The surface this nanobody covers on ubiquitin-related modifier 1 homolog, from Haematococcus lacustris, consists of a helix bearing a tryptophan, a neighboring strand and the loops around them. All structures and binding outcomes here come from computation, not measurement.

The target: MVGMGRTTGTSGSAMRLKLELSGGLELLFGNKKVHELELGQRTSDAASGSGGEWTLGDLIPWVRDNLLTERPELFTKGNTVRPGILVLLNDCDWELSGMLDSVLHDGDVVTFISTLHGG

The starting nanobody, 120 residues long: QVQLQESGGGLVQAGGSLRLSCAASGSTSIIKATGWYRQAPGKEREQVAGIASYDVKIYADSVKGRFTISRDNDTVYLQMNSLKPEDTAVYYCAASLSGLMGEESFYDYWGQGTQVTVSS

The two are predicted to dock like this:
Amino acid sequence: MVGMGRTTGTSGSAMRLKLELSGGLELLFGNKKVHELELGQRTSDAASGSGGEWTLGDLIPWVRDNLLTERPELFTKGNTVRPGILVLLNDCDWELSGMLDSVLHDGDVVTFISTLHGG
Amino acid sequence: QVQLQESGGGLVQAGGSLRLSCAASGSTSIIKATGWYRQAPGKEREQVAGIASYDVKIYADSVKGRFTISRDNDTVYLQMNSLKPEDTAVYYCAASLSGLMGEESFYDYWGQGTQVTVSS
Repeated sequence: MVGMGRTTGTSGSAMRLKLELSGGLELLFGNKKVHELELGQRTSDAASGSGGEWTLGDLIPWVRDNLLTERPELFTKGNTVRPGILVLLNDCDWELSGMLDSVLHDGDVVTFISTLHGG
Repeated sequence: QVQLQESGGGLVQAGGSLRLSCAASGSTSIIKATGWYRQAPGKEREQVAGIASYDVKIYADSVKGRFTISRDNDTVYLQMNSLKPEDTAVYYCAASLSGLMGEESFYDYWGQGTQVTVSS
């Protein structure tokens, strides 16, 4: 039997994430400023089946593809946020945690802030 | 080309539990997100829960902690615990081919609905 027996049977694979939107960005999301997500395992990054970690680089395209009520180019450019959108991870600028490579953990708060109107 | 069939509705006392099922048939591989909606008499239809790529799940604030959405192959479930009379509604499952869940109009296929009645 392979390493599948290391699974404890707990729900430790579920990850809760809060998205916060401000600066008018909530208009792209049906005026809902807070979105609480329960993230499953990310399979696209699993090389050995040990489960993939979620990064901001995984989250942003998912948010674009699943939560927007408006055209995606108002939120993203390529696989990142559009210029003029600030990204915070637990109230810290994402540059401090690795930008798109920032790893997400249970209970994290990701904040997107539009500066389209200066503020 | 996609058909959705809800089941598992019924009458339950407050505090009880029900499990709804949404079985998809047809070209099910094109479904990118599935949601549960409900409509109580005299109220607008509202999203209850959704499940999308990578099994990311969303819940309405009114059901958070009580309802759980899950998926097994072509069937999506809604486990409803600690039911309240306010949960009384017709429950619909809906499938989005784009994967977008932000608005009701993004869902391309809808089931017939199943009645859930929670008595006090």

Numbering runs sequentially along each chain, with no antibody scheme. In the starting model, the binder's CDR2 lies against target W62 on the helix, E38 and L39 on the strand, and loop residues R42 and W54. CDR3 covers target D65, N66 and T69, and framework K64 forms a salt bridge with target E36. Each candidate mutates the working design, the best so far, and is compared with it.

Problem: Is the Y54S variant, changed in CDR2, a stronger binder?

Solution: No, it is predicted to be weaker. The binder's Y54 rests against target R42 and W54, partners that suit an aromatic ring. With serine, the model finds no reliable placement for the nanobody, probably because so small a side chain cannot replace that broad surface.

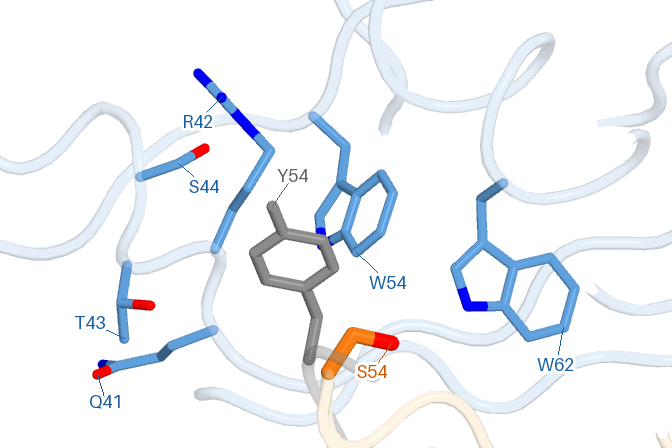
Y54S overlaid on the earlier pose near target R42, W54 and W62, with the old side chain gray, the new one orange and target residues blue. In every panel, a dashed line is a polar contact in that particular model; a bond that most other predictions lack is treated as absent in the text.

Problem: How does E103Q, in CDR3, compare with the working design?

Solution: It probably underperforms. The binder's E103 lies against target T69, and the glutamine variant has no dependable pose. Glutamine keeps the shape and drops the charge, but E103 has no salt bridge to lose, so the contacts leave this unexplained.

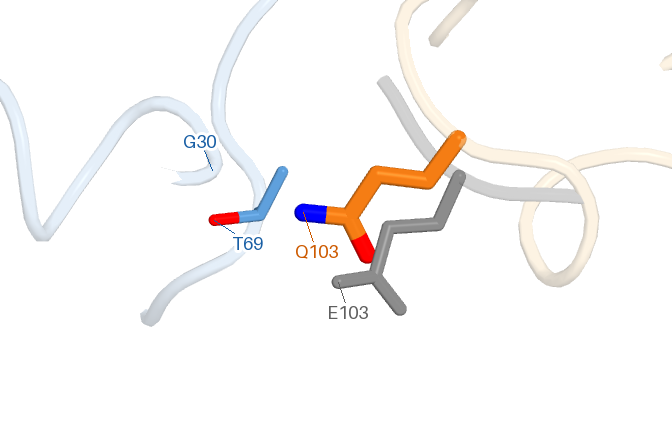
E103Q overlaid on the earlier pose, with target G30 and T69.

Problem: Does Y59L, in CDR2, weaken or strengthen binding?

Solution: It weakens it, by prediction. The binder's Y59 only grazes target E36 and E38, yet leucine leaves the docking uncertain. Such light contact explains little, though the ring may help support CDR2.

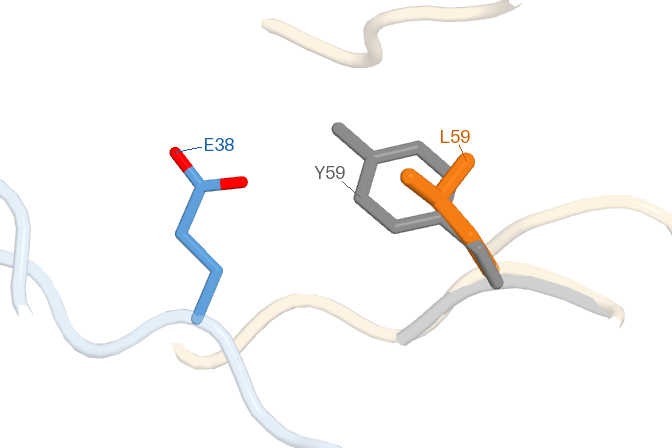
Y59L overlaid on the earlier pose, with target E38.

Problem: Say we put S53F into CDR2. Gain, loss or no real change?

Solution: A predicted loss. The binder's S53 hydrogen-bonds to target W62 through both backbone and side chain. The phenylalanine variant cannot be placed with confidence, which suggests too little room for a ring this close to the helix.

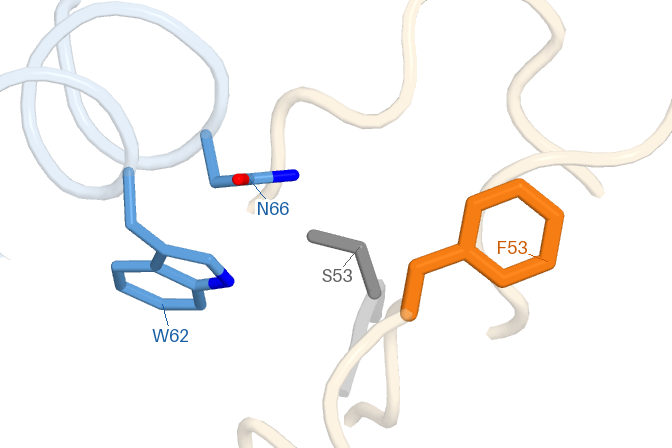
S53F overlaid on the earlier pose, with target W62 and N66.

Problem: Any binding benefit from G99T, in CDR3?

Solution: None, it is a predicted liability. The backbone of binder G99 hydrogen-bonds to target N66, and with threonine no convincing complex emerges. The loop may need glycine's small size or its freedom to bend.

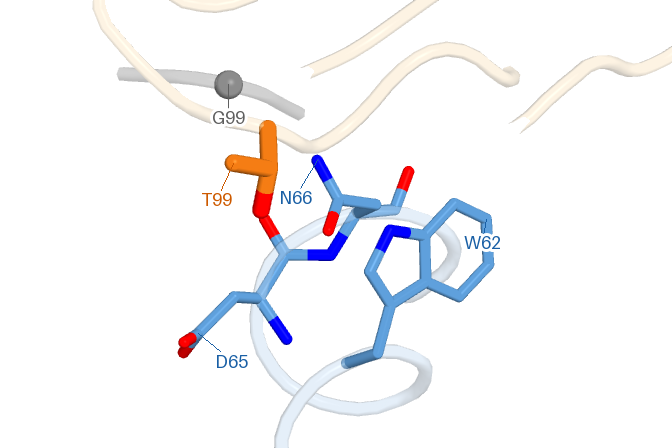
G99T overlaid on the earlier pose, with target W62, D65 and N66.

Problem: After F106V, in CDR3, does the binder hold the target more or less tightly?

Solution: Apparently neither, as predicted binding is about unchanged. The binder's F106 leans on target T69, while the shorter valine makes no lasting contact. Binder S53 gains a hydrogen bond to target N66, so either the ring contributes little or that bond compensates. The working design keeps F106.

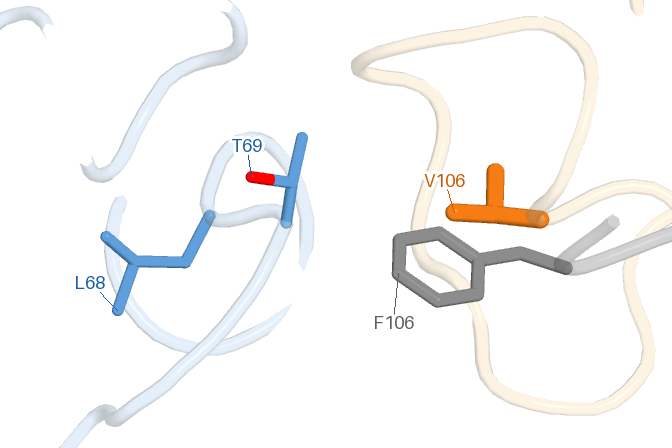
F106V, with target L68 and T69.

Problem: Does K57M, in CDR2, make a stronger binder?

Solution: No, a weaker one is predicted. The binder's K57 lies along target E38, and their backbones share a hydrogen bond. Methionine is similarly long but uncharged, and the pose becomes uncertain. A positive charge probably matters beside this acidic strand.

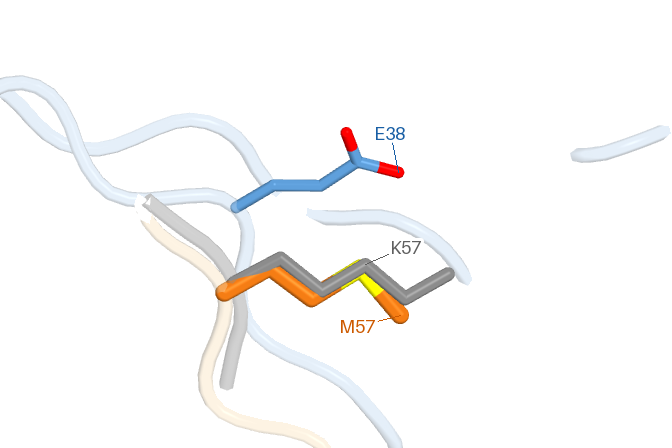
K57M overlaid on the earlier pose, with target E38.

Problem: How does G99S measure up against the working design?

Solution: It probably falls short. Serine is smaller than threonine and unbranched, yet again there is no trustworthy pose to replace the one where binder G99 bonds to target N66. Even a small side chain seems unwelcome here.

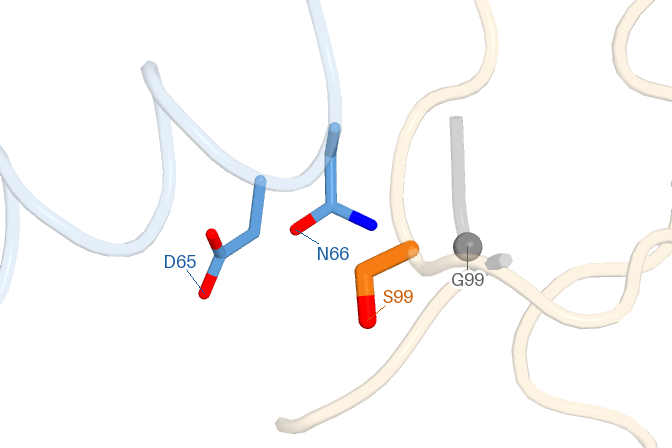
G99S overlaid on the earlier pose, with target D65 and N66.

Problem: Does L100K, in CDR3, weaken or strengthen binding?

Solution: It strengthens predicted binding by a large margin. The binder's L100 sits against target D65 and N66. Lysine keeps those contacts, adds L68, and hydrogen-bonds to the backbone of target R64 and L68. The end of a helix exposes carbonyl oxygens, which plausibly suit lysine's positive tip better than a greasy leucine. L100K joins the working design.

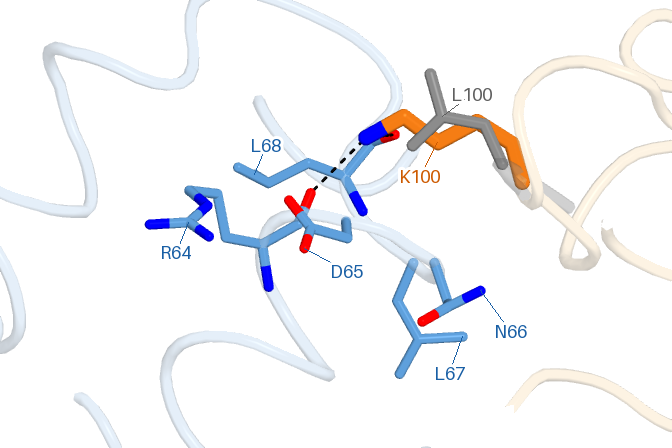
L100K, with target R64, D65, N66, L67 and L68.

Problem: Say we add G102L to CDR3. Gain, loss or no real change?

Solution: A gain, the prediction says. The binder's G102 hardly reaches target N66, whereas leucine nestles against target F29, H35 and L67. Covering this largely nonpolar patch is the likely benefit. Elsewhere, binder K57 gains a salt bridge to target E38, while K100 gives up its bond to R64 and its packing on D65 and N66. The working design now carries L100K+G102L.

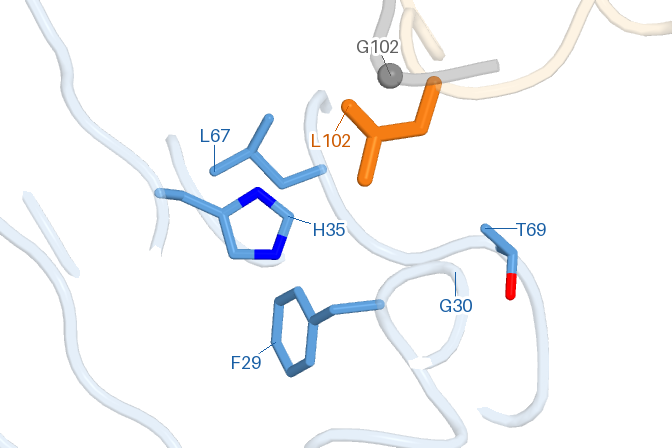
G102L, with target F29, G30, H35, L67 and T69.

Problem: Any binding benefit from G99N?

Solution: None, and the predicted cost is large. Asparagine keeps the backbone bond to target N66 and adds contact with D65, while binder K100 bonds to the backbone of target R64 and D65. However, binder A52 comes away from target W62. As with threonine and serine, a side chain here may distort how the loop sits.

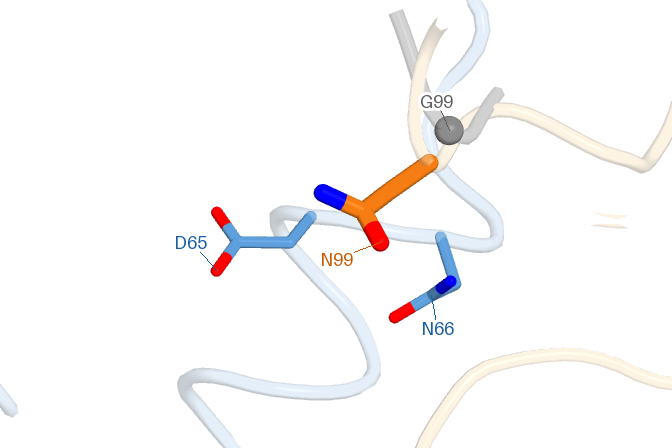
G99N, with target D65 and N66.

Problem: After M101Y, in CDR3, is binding tighter or looser?

Solution: Much looser, the model suggests. The binder's M101 presses against target W62 and N66 and shares a backbone hydrogen bond with N66. Tyrosine touches both and reaches L67, but loses that bond, and binder A52 leaves W62. New hydrogen bonds from binder S53 and K100 do not compensate. Flexible methionine seems to fit where a rigid ring pushes its neighbors aside.

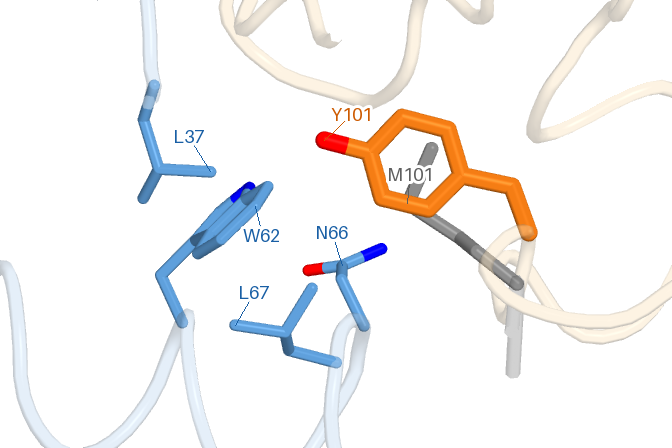
M101Y, with target L37, W62, N66 and L67.

Problem: Is the A52F variant, changed in CDR2, a stronger binder?

Solution: No, it is predicted to be far weaker. The binder's A52 touches target W62, and phenylalanine spreads onto N66 and L67 too. Binder M101 loses its packing on W62 and its backbone bond to N66, and the salt bridge from K57 to target E38 disappears. Despite new contacts from binder K100 and L102, the ring appears to take space that M101 uses better.

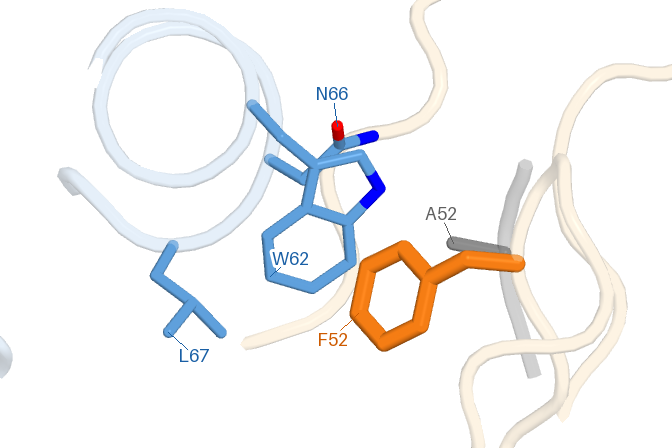
A52F, with target W62, N66 and L67.

Problem: How does S53A compare with the working design?

Solution: It probably matches it. Alanine loses the side-chain hydrogen bond to target W62 but keeps the backbone one. The hydroxyl thus looks dispensable, and the earlier trouble with phenylalanine was more likely about size. S53 stays.

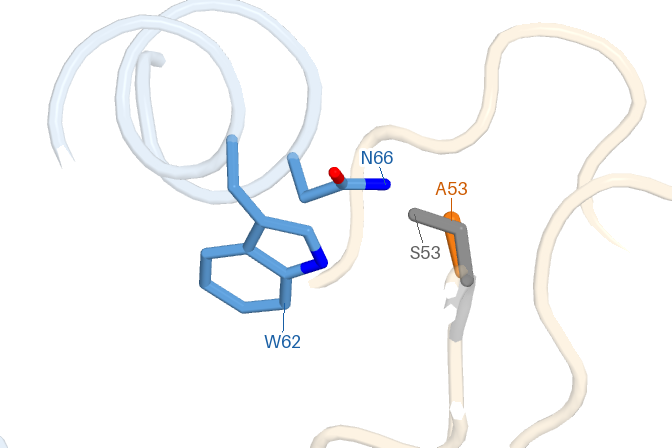
S53A, with target W62 and N66.

Problem: Does E103Q weaken or strengthen binding now that L100K+G102L is in place?

Solution: Neither, as predicted binding holds steady. Glutamine rests on target T69 just as glutamate does. The same mutation hurt the starting design, so perhaps the improved interface absorbs a change that the original could not. It is not carried forward.

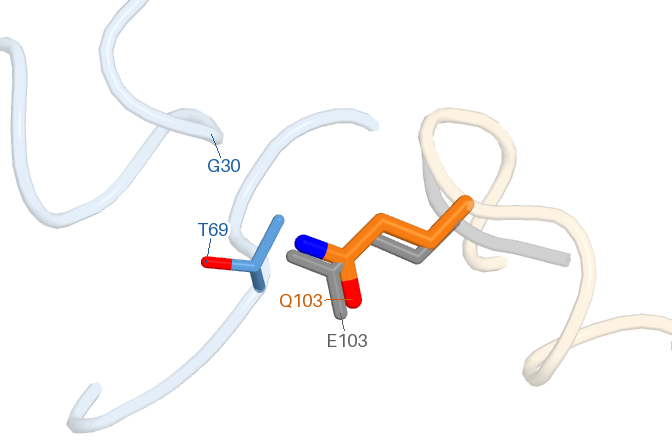
E103Q, with target G30 and T69.

Problem: Say we try S53T. Gain, loss or no real change?

Solution: No real change is predicted. Threonine preserves the backbone and side-chain hydrogen bonds to target W62. There seems to be room for its extra methyl group but no reward, so the working design keeps serine.

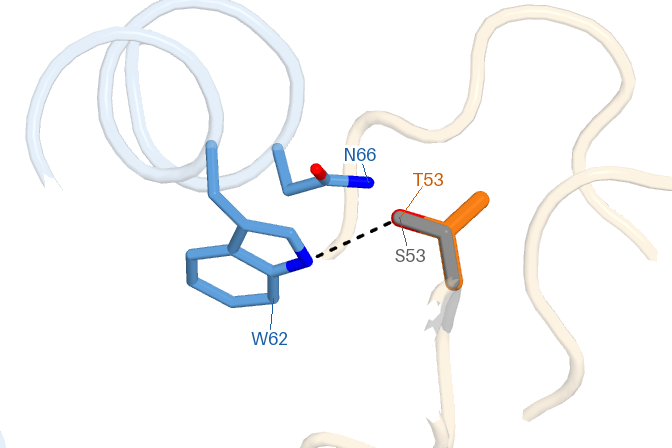
S53T, with target W62 and N66.

Problem: Any binding benefit from E103L?

Solution: No benefit and no harm are predicted. Leucine takes over the contact with target T69, which binder L102 now touches too. In this design, acidic, neutral polar and nonpolar side chains serve about equally at 103, and E103 remains.

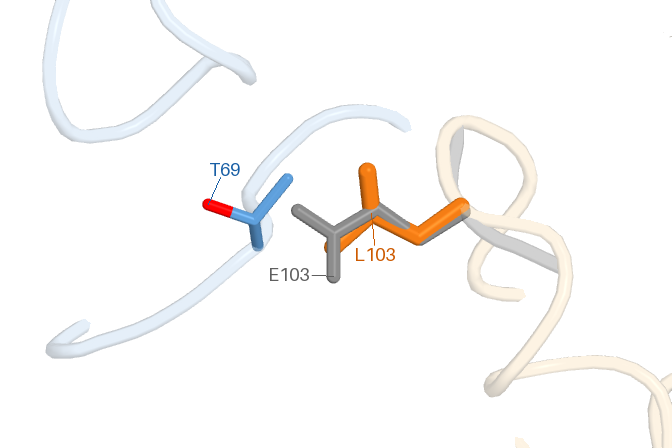
E103L, with target T69.

Problem: After D55S, in CDR2, does the binder hold on more or less tightly?

Solution: Less tightly, by prediction. Aspartate and serine both only skim target E38 and G40, so the contacts do not account for the difference. Aspartate might help shape the CDR2 turn, and it stays.

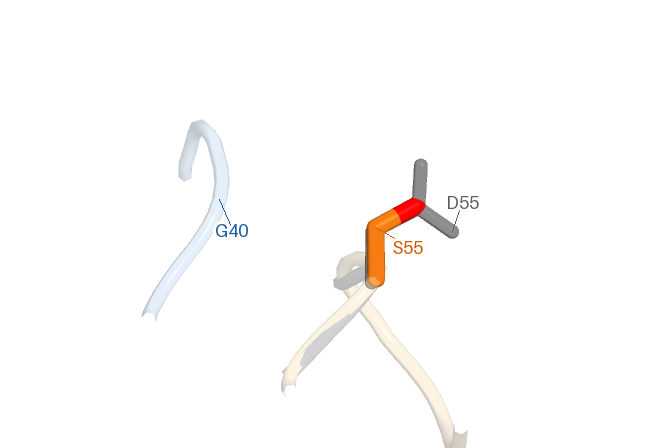
D55S, with target G40.

The best design overall is the starting nanobody with L100K+G102L. It has a confidently modelled interface and is predicted to bind far better than the start.

Its sequence: QVQLQESGGGLVQAGGSLRLSCAASGSTSIIKATGWYRQAPGKEREQVAGIASYDVKIYADSVKGRFTISRDNDTVYLQMNSLKPEDTAVYYCAASLSGKMLEESFYDYWGQGTQVTVSS

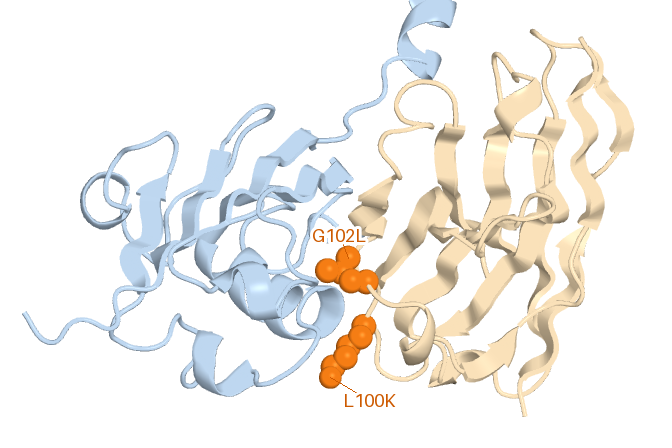
The final complex, with the target pale blue, the binder pale orange and the side chains that differ from the start as orange spheres.

The predictions favor a close fit around target W62 and N66. On the binder, that means alanine at 52, a small residue at 53, glycine at 99 and flexible methionine at 101, with the backbone hydrogen bonds from 53, 99 and 101 intact. Nearby, they favor the aromatic Y54 against target R42 and W54, and the positive K57 beside target E38. Binder V56 and K64 also sit in the interface, against a hydrophobic patch and target E36 respectively, though neither is varied here.

The predicted gains come from lysine at 100, near the end of the target helix, and leucine at 102, against target F29, H35 and L67. The lysine's contacts shift between models and are not a steady part of the final interface, so its exact role is less certain. Position 103 is tolerant once both are present, and 106 accepts valine in the starting design.

The predictions argue against rings at binder positions 52, 53 and 101, against replacing G99, and against assuming that lightly touching residues such as D55 and Y59 are free to change. Extra contacts around this helix tend not to pay when they displace the existing fit against target W62 and N66.